# Minibinder design against a Verrucomicrobiota anti-sigma factor antagonist

Target, the anti-sigma factor antagonist: MSTVIDGHLDNGILRVKLDVNRMDAFAARDFKKQVDLIWSKDVKQVELDFKQVGFIDSSGVGALLGVYKRLTNTDGQVRLTSVQAPVQSVIELLRLHRIFKIEN

Starting binder: QAAAAAFDDELFERIERFLRRHRPNVDPGMVRELVRILLALFMSGPDLFEELRDILDKAGPGDDPDDREFARDLDEIARVVREQAREAARQ

Backbone model:
């Protein structure tokens, strides 16, 4: 089955690979649904692999904020890995690097 | 609907000034796309924008230059967006 994400829980860390080139309105909708399906009370941190993602818009940003909000009550961190330059520019412009830990 | 068009142009210009002020070294090929992304973000609704500001306030200023000026500029754009939304609802 084709999915927008490929994720697994690893000792409290939900490791999610974004299997899309664009985090736009269509991808964001499916991302939210698929995160819901794999989310559990055992999730303490989230790691999002952005290697394939070359574009993000407001829908994508909203989806990322949704992940952040799920962890607010647990002080968990959201980490973004392999972030490409166009996406990193959007994140930094919005000061979102203050709430997402970017690791390239 | 000349008034609505004028508000959209003003908002676009405010967002462009915001981008140039807070990210002056952005690749020129990316400027228009980033302005459109920011415009779409602000126009998507005050709740998302207020949520972003509240989250950033809780996260603290960090080491970014002009964080206070950034917050003031963000608040001003949010005010213009709300005014345009109220104007559109009266139409």
């Amino acid at each position: 089955m084709s999915t927008v994400i490929d994720g697994h829980l690893d000792n409290g860390i939900l490791r999610v690979k974004l299997d899309v080139n664009r985090m736009d309105a269509f991808a964001a909708r499916d991302f939210k649904k698929q995160v819901d399906l794999i989310w559990s009370k055992d999730v303490k941190q989230v790691e999002l692999d952005f290697k394939q993602v070359g574009f993000i818009d407001s829908s994508g940003v909203g989806a990322l904020l949704g992940v952040y909000k799920r962890l607010t009550n647990t002080d968990g961190q959201v980490r973004l890995t392999s972030v490409q330059a166009p996406v990193q520019s959007v994140i930094e412009l919005l000061r979102l690097h203050r709430i997402f830990k970017i690791e390239n | 609907q000349a008034a609505a068009a004028a508000f959209d142009d003003e908002l676009f210009e405010r967002i462009e000034r915001f981008l140039r002020r807070h990210r002056p070294n952005v690749d020129p090929g990316m400027v228009r796309e980033l302005v459109r992304i920011l415009l779409a973000l602000f126009m998507s609704g005050p709740d998302l924008f207020e949520e972003l500001r509240d989250i950033l306030d809780k996260a603290g200023p960090g080491d970014d230059p002009d964080d206070r000026e950034f917050a003031r500029d963000l608040d001003e754009i949010a005010r213009v967006v709300r005014e345009q939304a109220r104007e559109a609802a009266r139409q």

All structures and substitution effects described here are computed predictions, not measurements.

1. Benchmarked against the starting design, the first incumbent, E51M ranks lower for predicted binding. Binder E51, in helix 4, forms a salt bridge with target K69, which uncharged methionine cannot do. That loss is a plausible cause, though the mutant cannot be placed reliably on the target.

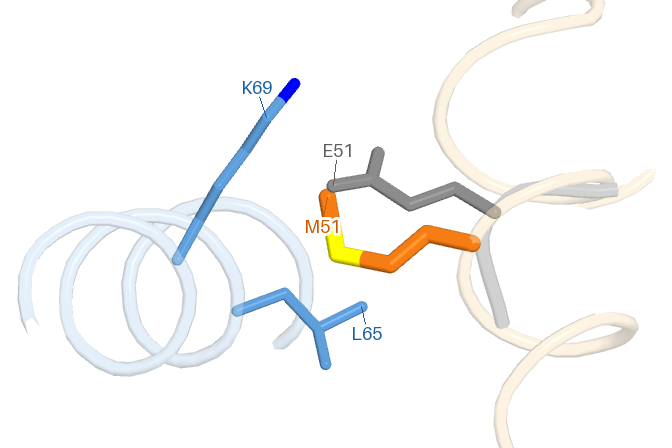
E51M beside target L65 and K69, with the old side chain gray, the new one orange and target residues blue. Only one of the repeated predictions is pictured each time, with dashes for its possible hydrogen bonds; the text counts only contacts that most of the models share.

2. Carrying D64L, the binder is predicted to bind worse than the incumbent. Its loop residue D64 pairs with target R95, and leucine removes the charge needed for that salt bridge. The mutant's pose is uncertain, so the value of the pairing is only an inference.

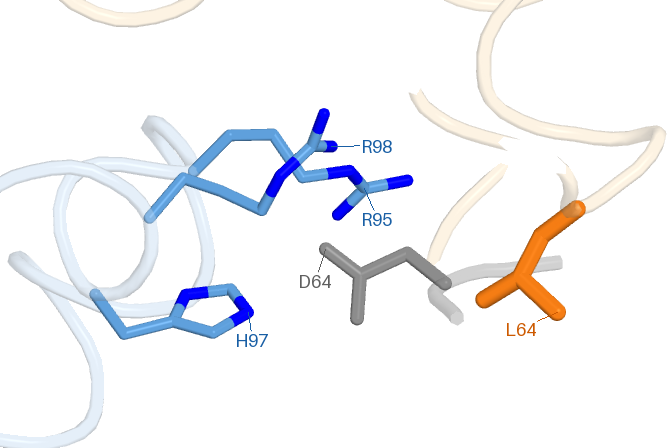
D64L laid onto the earlier pose, near target R95, H97 and R98.

3. The mutant combining L19F, L48Y and P61K is expected to bind about as well as the incumbent, which stays. In binder helix 4, Y48 rests against target L65, which leucine only grazes. Binder positions 19 and 23 lose their packing against target L93, and K61 finds no lasting partner. Gains and losses may cancel, or each may matter little.

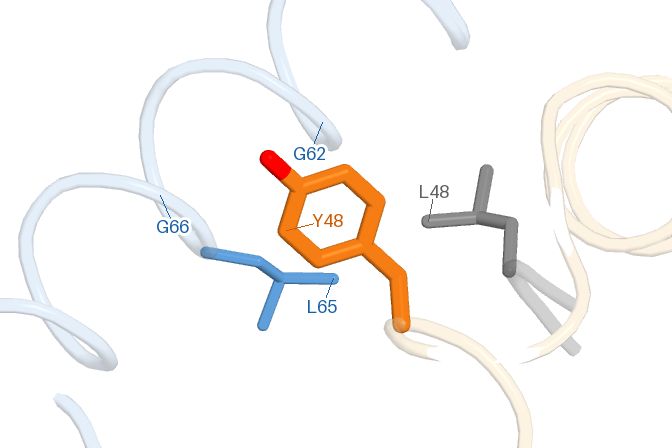
L48Y with target G62, L65 and G66.

4. M30E produces tighter predicted binding and is carried forward. In binder helix 3, M30 lies against target P86, whereas E30 holds no consistent contact. Elsewhere, binder I37 gains target L93, and binder L41 gains packing against target D57 and a backbone hydrogen bond to S58, while binder R23 and L56 lose some packing. The glutamate's own contacts do not explain the gain, which may reflect how the helix settles.

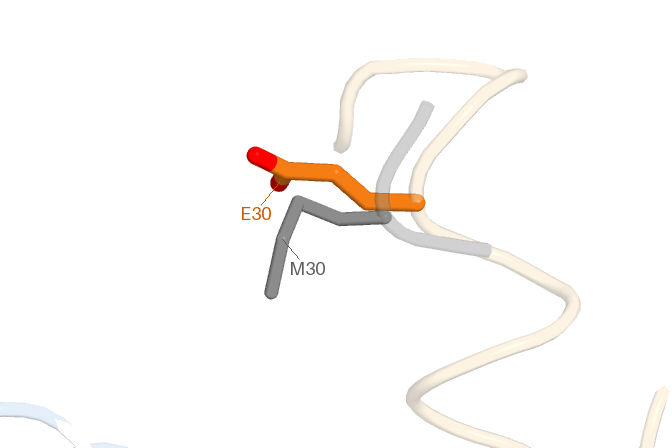
M30E with the old binder laid onto the new pose and no target residue close enough to draw.

5. Against the incumbent, L52T ranks far lower for predicted binding. Binder L52, in helix 4, spans target L94 and L96, but threonine reaches only L96. Binder I37 also loses target L93, and binder L41 loses its hydrogen bond. A short, polar side chain probably covers this leucine-rich surface poorly.

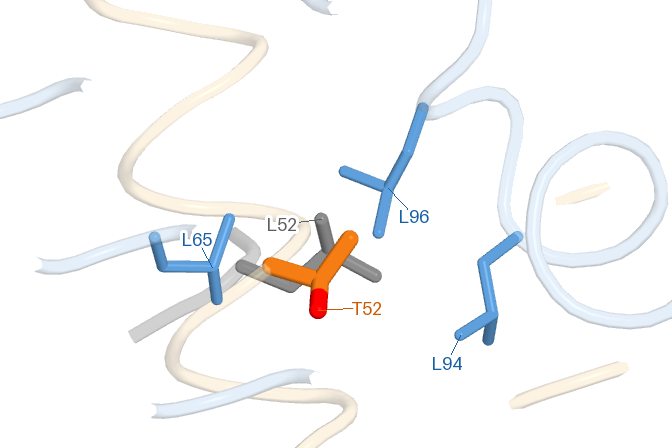
L52T among target L65, L94 and L96.

6. With G45L, the binder is expected to bind far worse than the incumbent. G45 sits in a binder loop, just brushing target S58, and no dependable pose emerges for the mutant. The loop may need glycine's small size or its unusual backbone freedom.

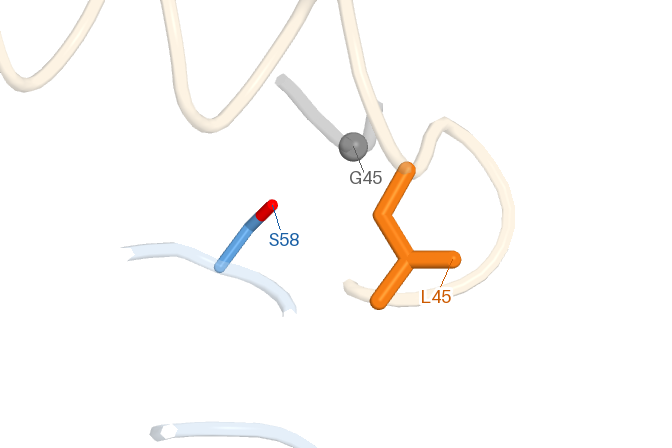
G45L next to target S58.

7. The mutant with E33H, D66H and I77L is predicted to bind more tightly and becomes the incumbent. In binder helix 3, E33 has no stable partner, but H33 lies against target F55 and D57 and hydrogen-bonds to the backbone of I56. In binder helix 5, position 66 gives up a backbone hydrogen bond to target R95, and position 77 stays out of contact. The pose shifts, giving binder E30 a hydrogen bond to target S89 and bringing binder L34 onto target S89 and V90, as binder L41 loses contacts. Histidine plausibly suits an aromatic, acidic patch better than glutamate does, but no substitution here is tested alone.

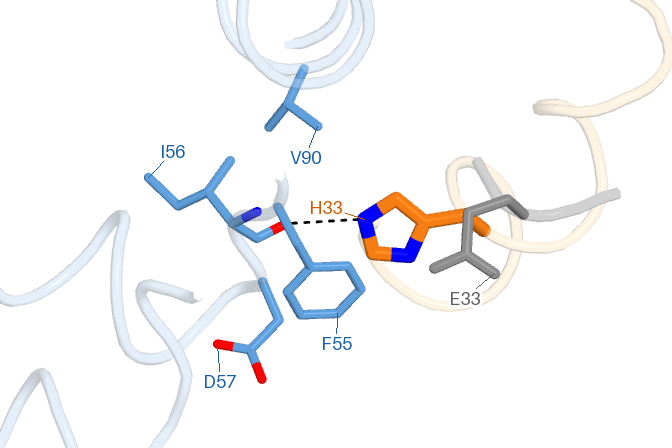
E33H with target F55, I56, D57 and V90, the old binder laid onto the new pose.

8. R23V gives tighter modelled binding than the incumbent and is kept. Binder loop residue R23 forms a salt bridge with target E92 and a hydrogen bond to the backbone of target S89. Valine trades these for packing against target L93. Meanwhile, target R95 gains a backbone hydrogen bond with binder H22 and loses its salt bridge to binder D67. A compact nonpolar contact may be worth more here than polar bonds that compete with water.

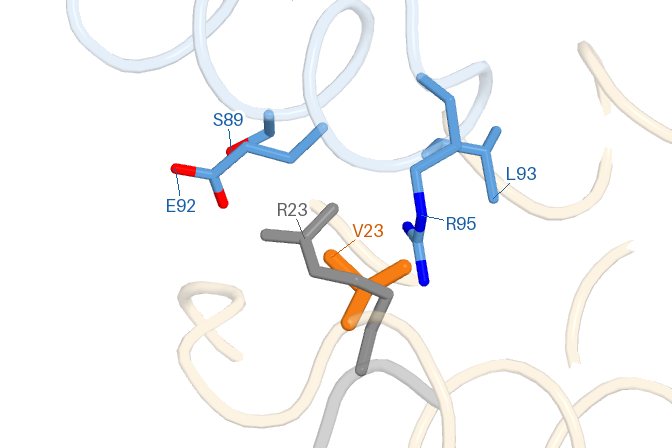
R23V near target S89, E92, L93 and R95.

9. Benchmarked against the incumbent, P61I ranks higher for predicted binding and is adopted. Proline in this binder loop makes no persistent contact, and isoleucine only skims target R95 and R98. Binder D67 regains its salt bridge with target R95, while binder L56 and D67 lose packing against target R98, and L56 a backbone hydrogen bond too. The contacts offer no clear explanation. Removing proline may not be the whole story, since the mutant containing P61K shows no gain.

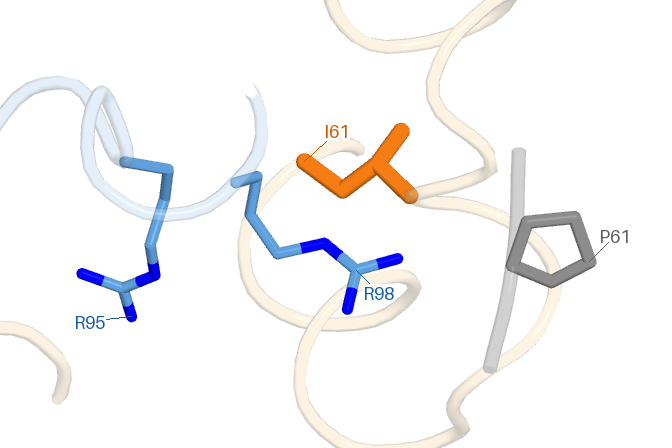
P61I beside target R95 and R98, the old binder laid onto the new pose.

10. Carrying L34F, the binder is predicted to bind much like the incumbent, so leucine stays. Either side chain reaches from binder helix 3 to target S89, V90 and L93. The site appears to accept a larger hydrophobic group without rewarding it.

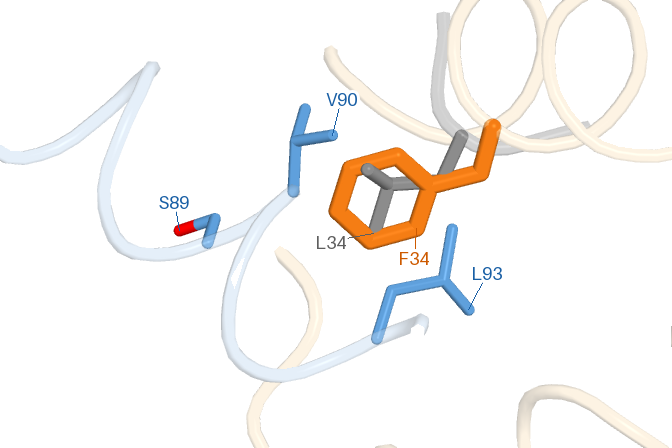
L34F against target S89, V90 and L93.

11. The L34N mutant is expected to bind far less tightly than the incumbent. Asparagine keeps target L93 but lets go of S89 and V90. Binder V23, E30 and H33 also lose packing against target L93, P86 and F55 respectively, although binder L41 gains contacts. Given that phenylalanine is tolerated, the position seems to need hydrophobic bulk, which a polar amide cannot supply.

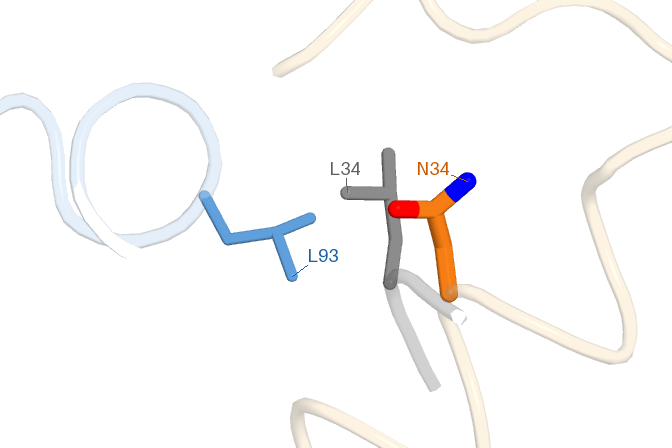
L34N with target L93, the old binder laid onto the new pose.

12. F70V produces much looser predicted binding than the incumbent. Both residues, in binder helix 5, touch target R95, but the mutant loses the backbone hydrogen bond between that arginine and binder H22. The contact change is modest for so large a drop. The broad aromatic ring may position the arginine or support the binder's own fold in a way valine cannot.

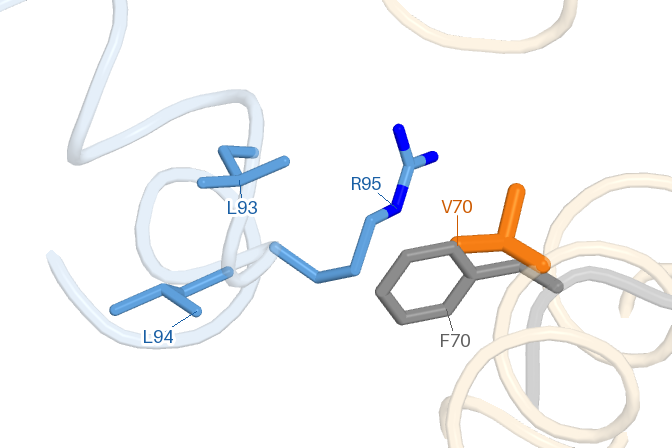
F70V near target L93, L94 and R95.

13. Set against the incumbent, the mutant with I37Q, I55L and L56Y ranks far lower for predicted binding. In binder helix 3, Q37 keeps target L93 and exchanges D57 for V90 and a hydrogen bond to S89. In helix 4, binder I55 contacts target L65, Y68, K69 and I99, whereas leucine retains only Y68. Binder Y56 replaces packing against target R95 with a hydrogen bond to its backbone, and the pose shifts. The new hydrogen bonds apparently fail to repay the lost packing, though no single substitution can be blamed.

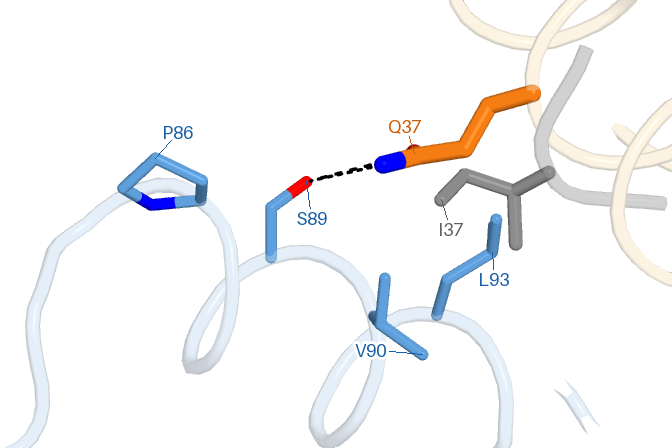
I37Q with target P86, S89, V90 and L93, the old binder laid onto the new pose.

14. With A40G, the binder is expected to bind about like the incumbent, which is retained. Alanine and glycine in binder helix 3 both merely graze target S58, suggesting that this methyl group adds little to the interface.

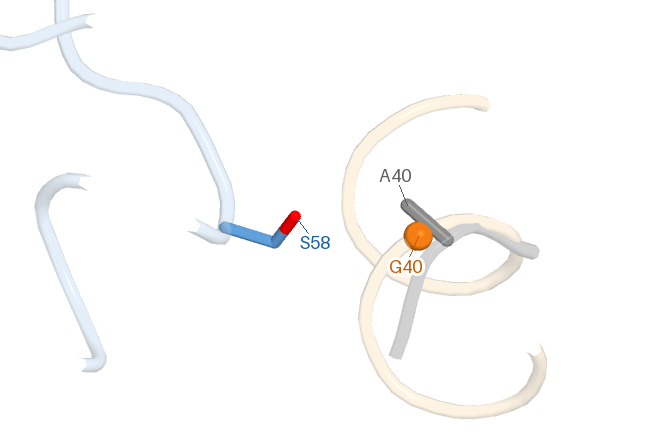
A40G beside target S58.

15. The L48V mutant is predicted to bind less tightly than the incumbent. Binder L48, in helix 4, sits against target S58, while the shorter valine makes only glancing contact with target S58, G62 and L65. Reach seems to matter, which also fits the tolerance of tyrosine in mutant 3.

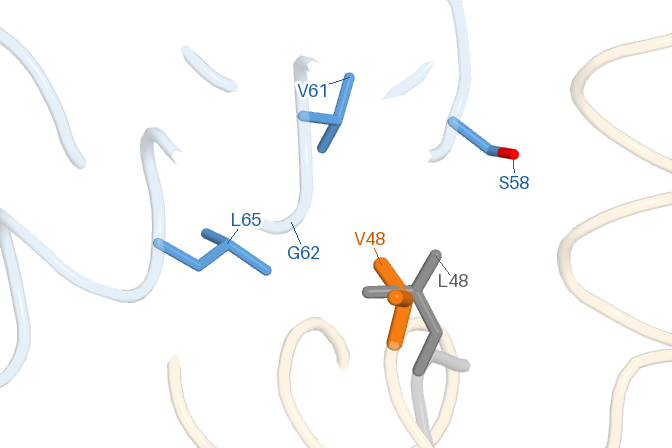
L48V facing target S58, V61, G62 and L65.

16. Together, L34N, G45H and L48V produce much looser modelled binding than the incumbent. Binder H45 meets target S58 and S59, with a backbone hydrogen bond to S58, and binder V48 contacts target S58 and V61. Binder N34 again holds only target L93. L34N and L48V are each unfavorable alone and could account for the drop, leaving the effect of G45H unresolved.

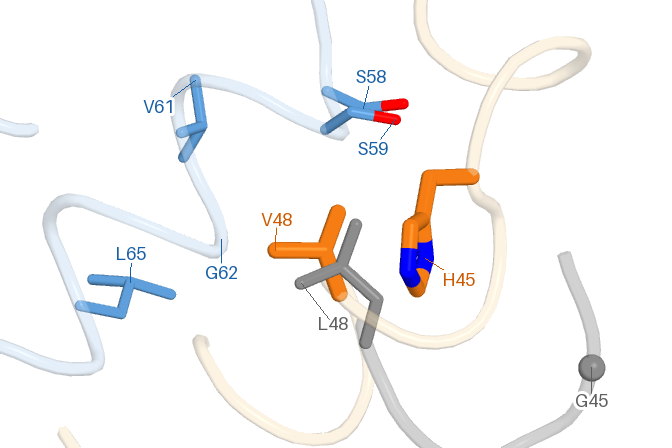
L48V and G45H with target S58, S59, V61, G62 and L65.

17. Benchmarked against the incumbent, F70D ranks far lower for predicted binding. Aspartate still touches target R95 and adds a salt bridge to it, but the backbone hydrogen bonds from binder H22 to target R95 and from binder G60 to target R98 disappear. Read alongside F70V, this suggests that a large or aromatic side chain matters more here than a complementary charge.

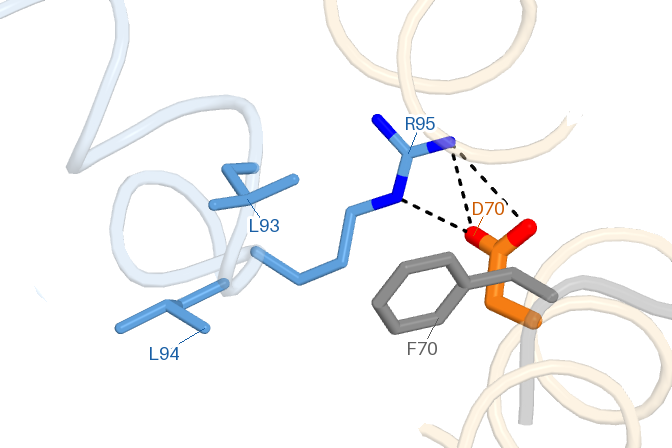
F70D near target L93, L94 and R95.

The best design overall is mutant 9, which carries R23V, M30E, E33H, P61I, D66H and I77L. It ranks far above the starting design for predicted binding, and its interface is modelled with confidence.

Final binder: QAAAAAFDDELFERIERFLRRHVPNVDPGEVRHLVRILLALFMSGPDLFEELRDILDKAGIGDDPHDREFARDLDELARVVREQAREAARQ

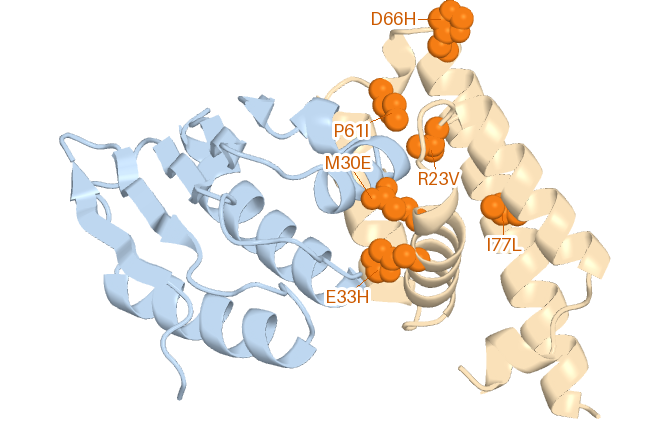
The whole final complex, with the target pale blue, the binder pale orange and side chains that differ from the start as orange spheres.

The predictions favor a binder that covers the target's nonpolar helical surface with substantial hydrophobic side chains. Binder V23, L34, I37 and L38 gather around target L93, with leucine or phenylalanine serving at binder position 34. Binder L52 covers target L65 and L94, and binder I55 extends across target L65, Y68, K69 and I99. Binder position 48 appears to need leucine's reach, and position 70 does best with phenylalanine against target R95.

Around that surface, the favored design pairs binder E51 with target K69 and binder D67 with target R95 and R98. It places binder H33 on the target's F55 to D57 loop and binder E30 by target S89, and has isoleucine at binder loop position 61. The predictions argue against small polar residues at binder positions 34 and 52, smaller side chains at 48 and 70, leucine in place of G45, and nonpolar replacements for E51 or D64. They also discourage giving up hydrophobic bulk merely to add a hydrogen bond or salt bridge.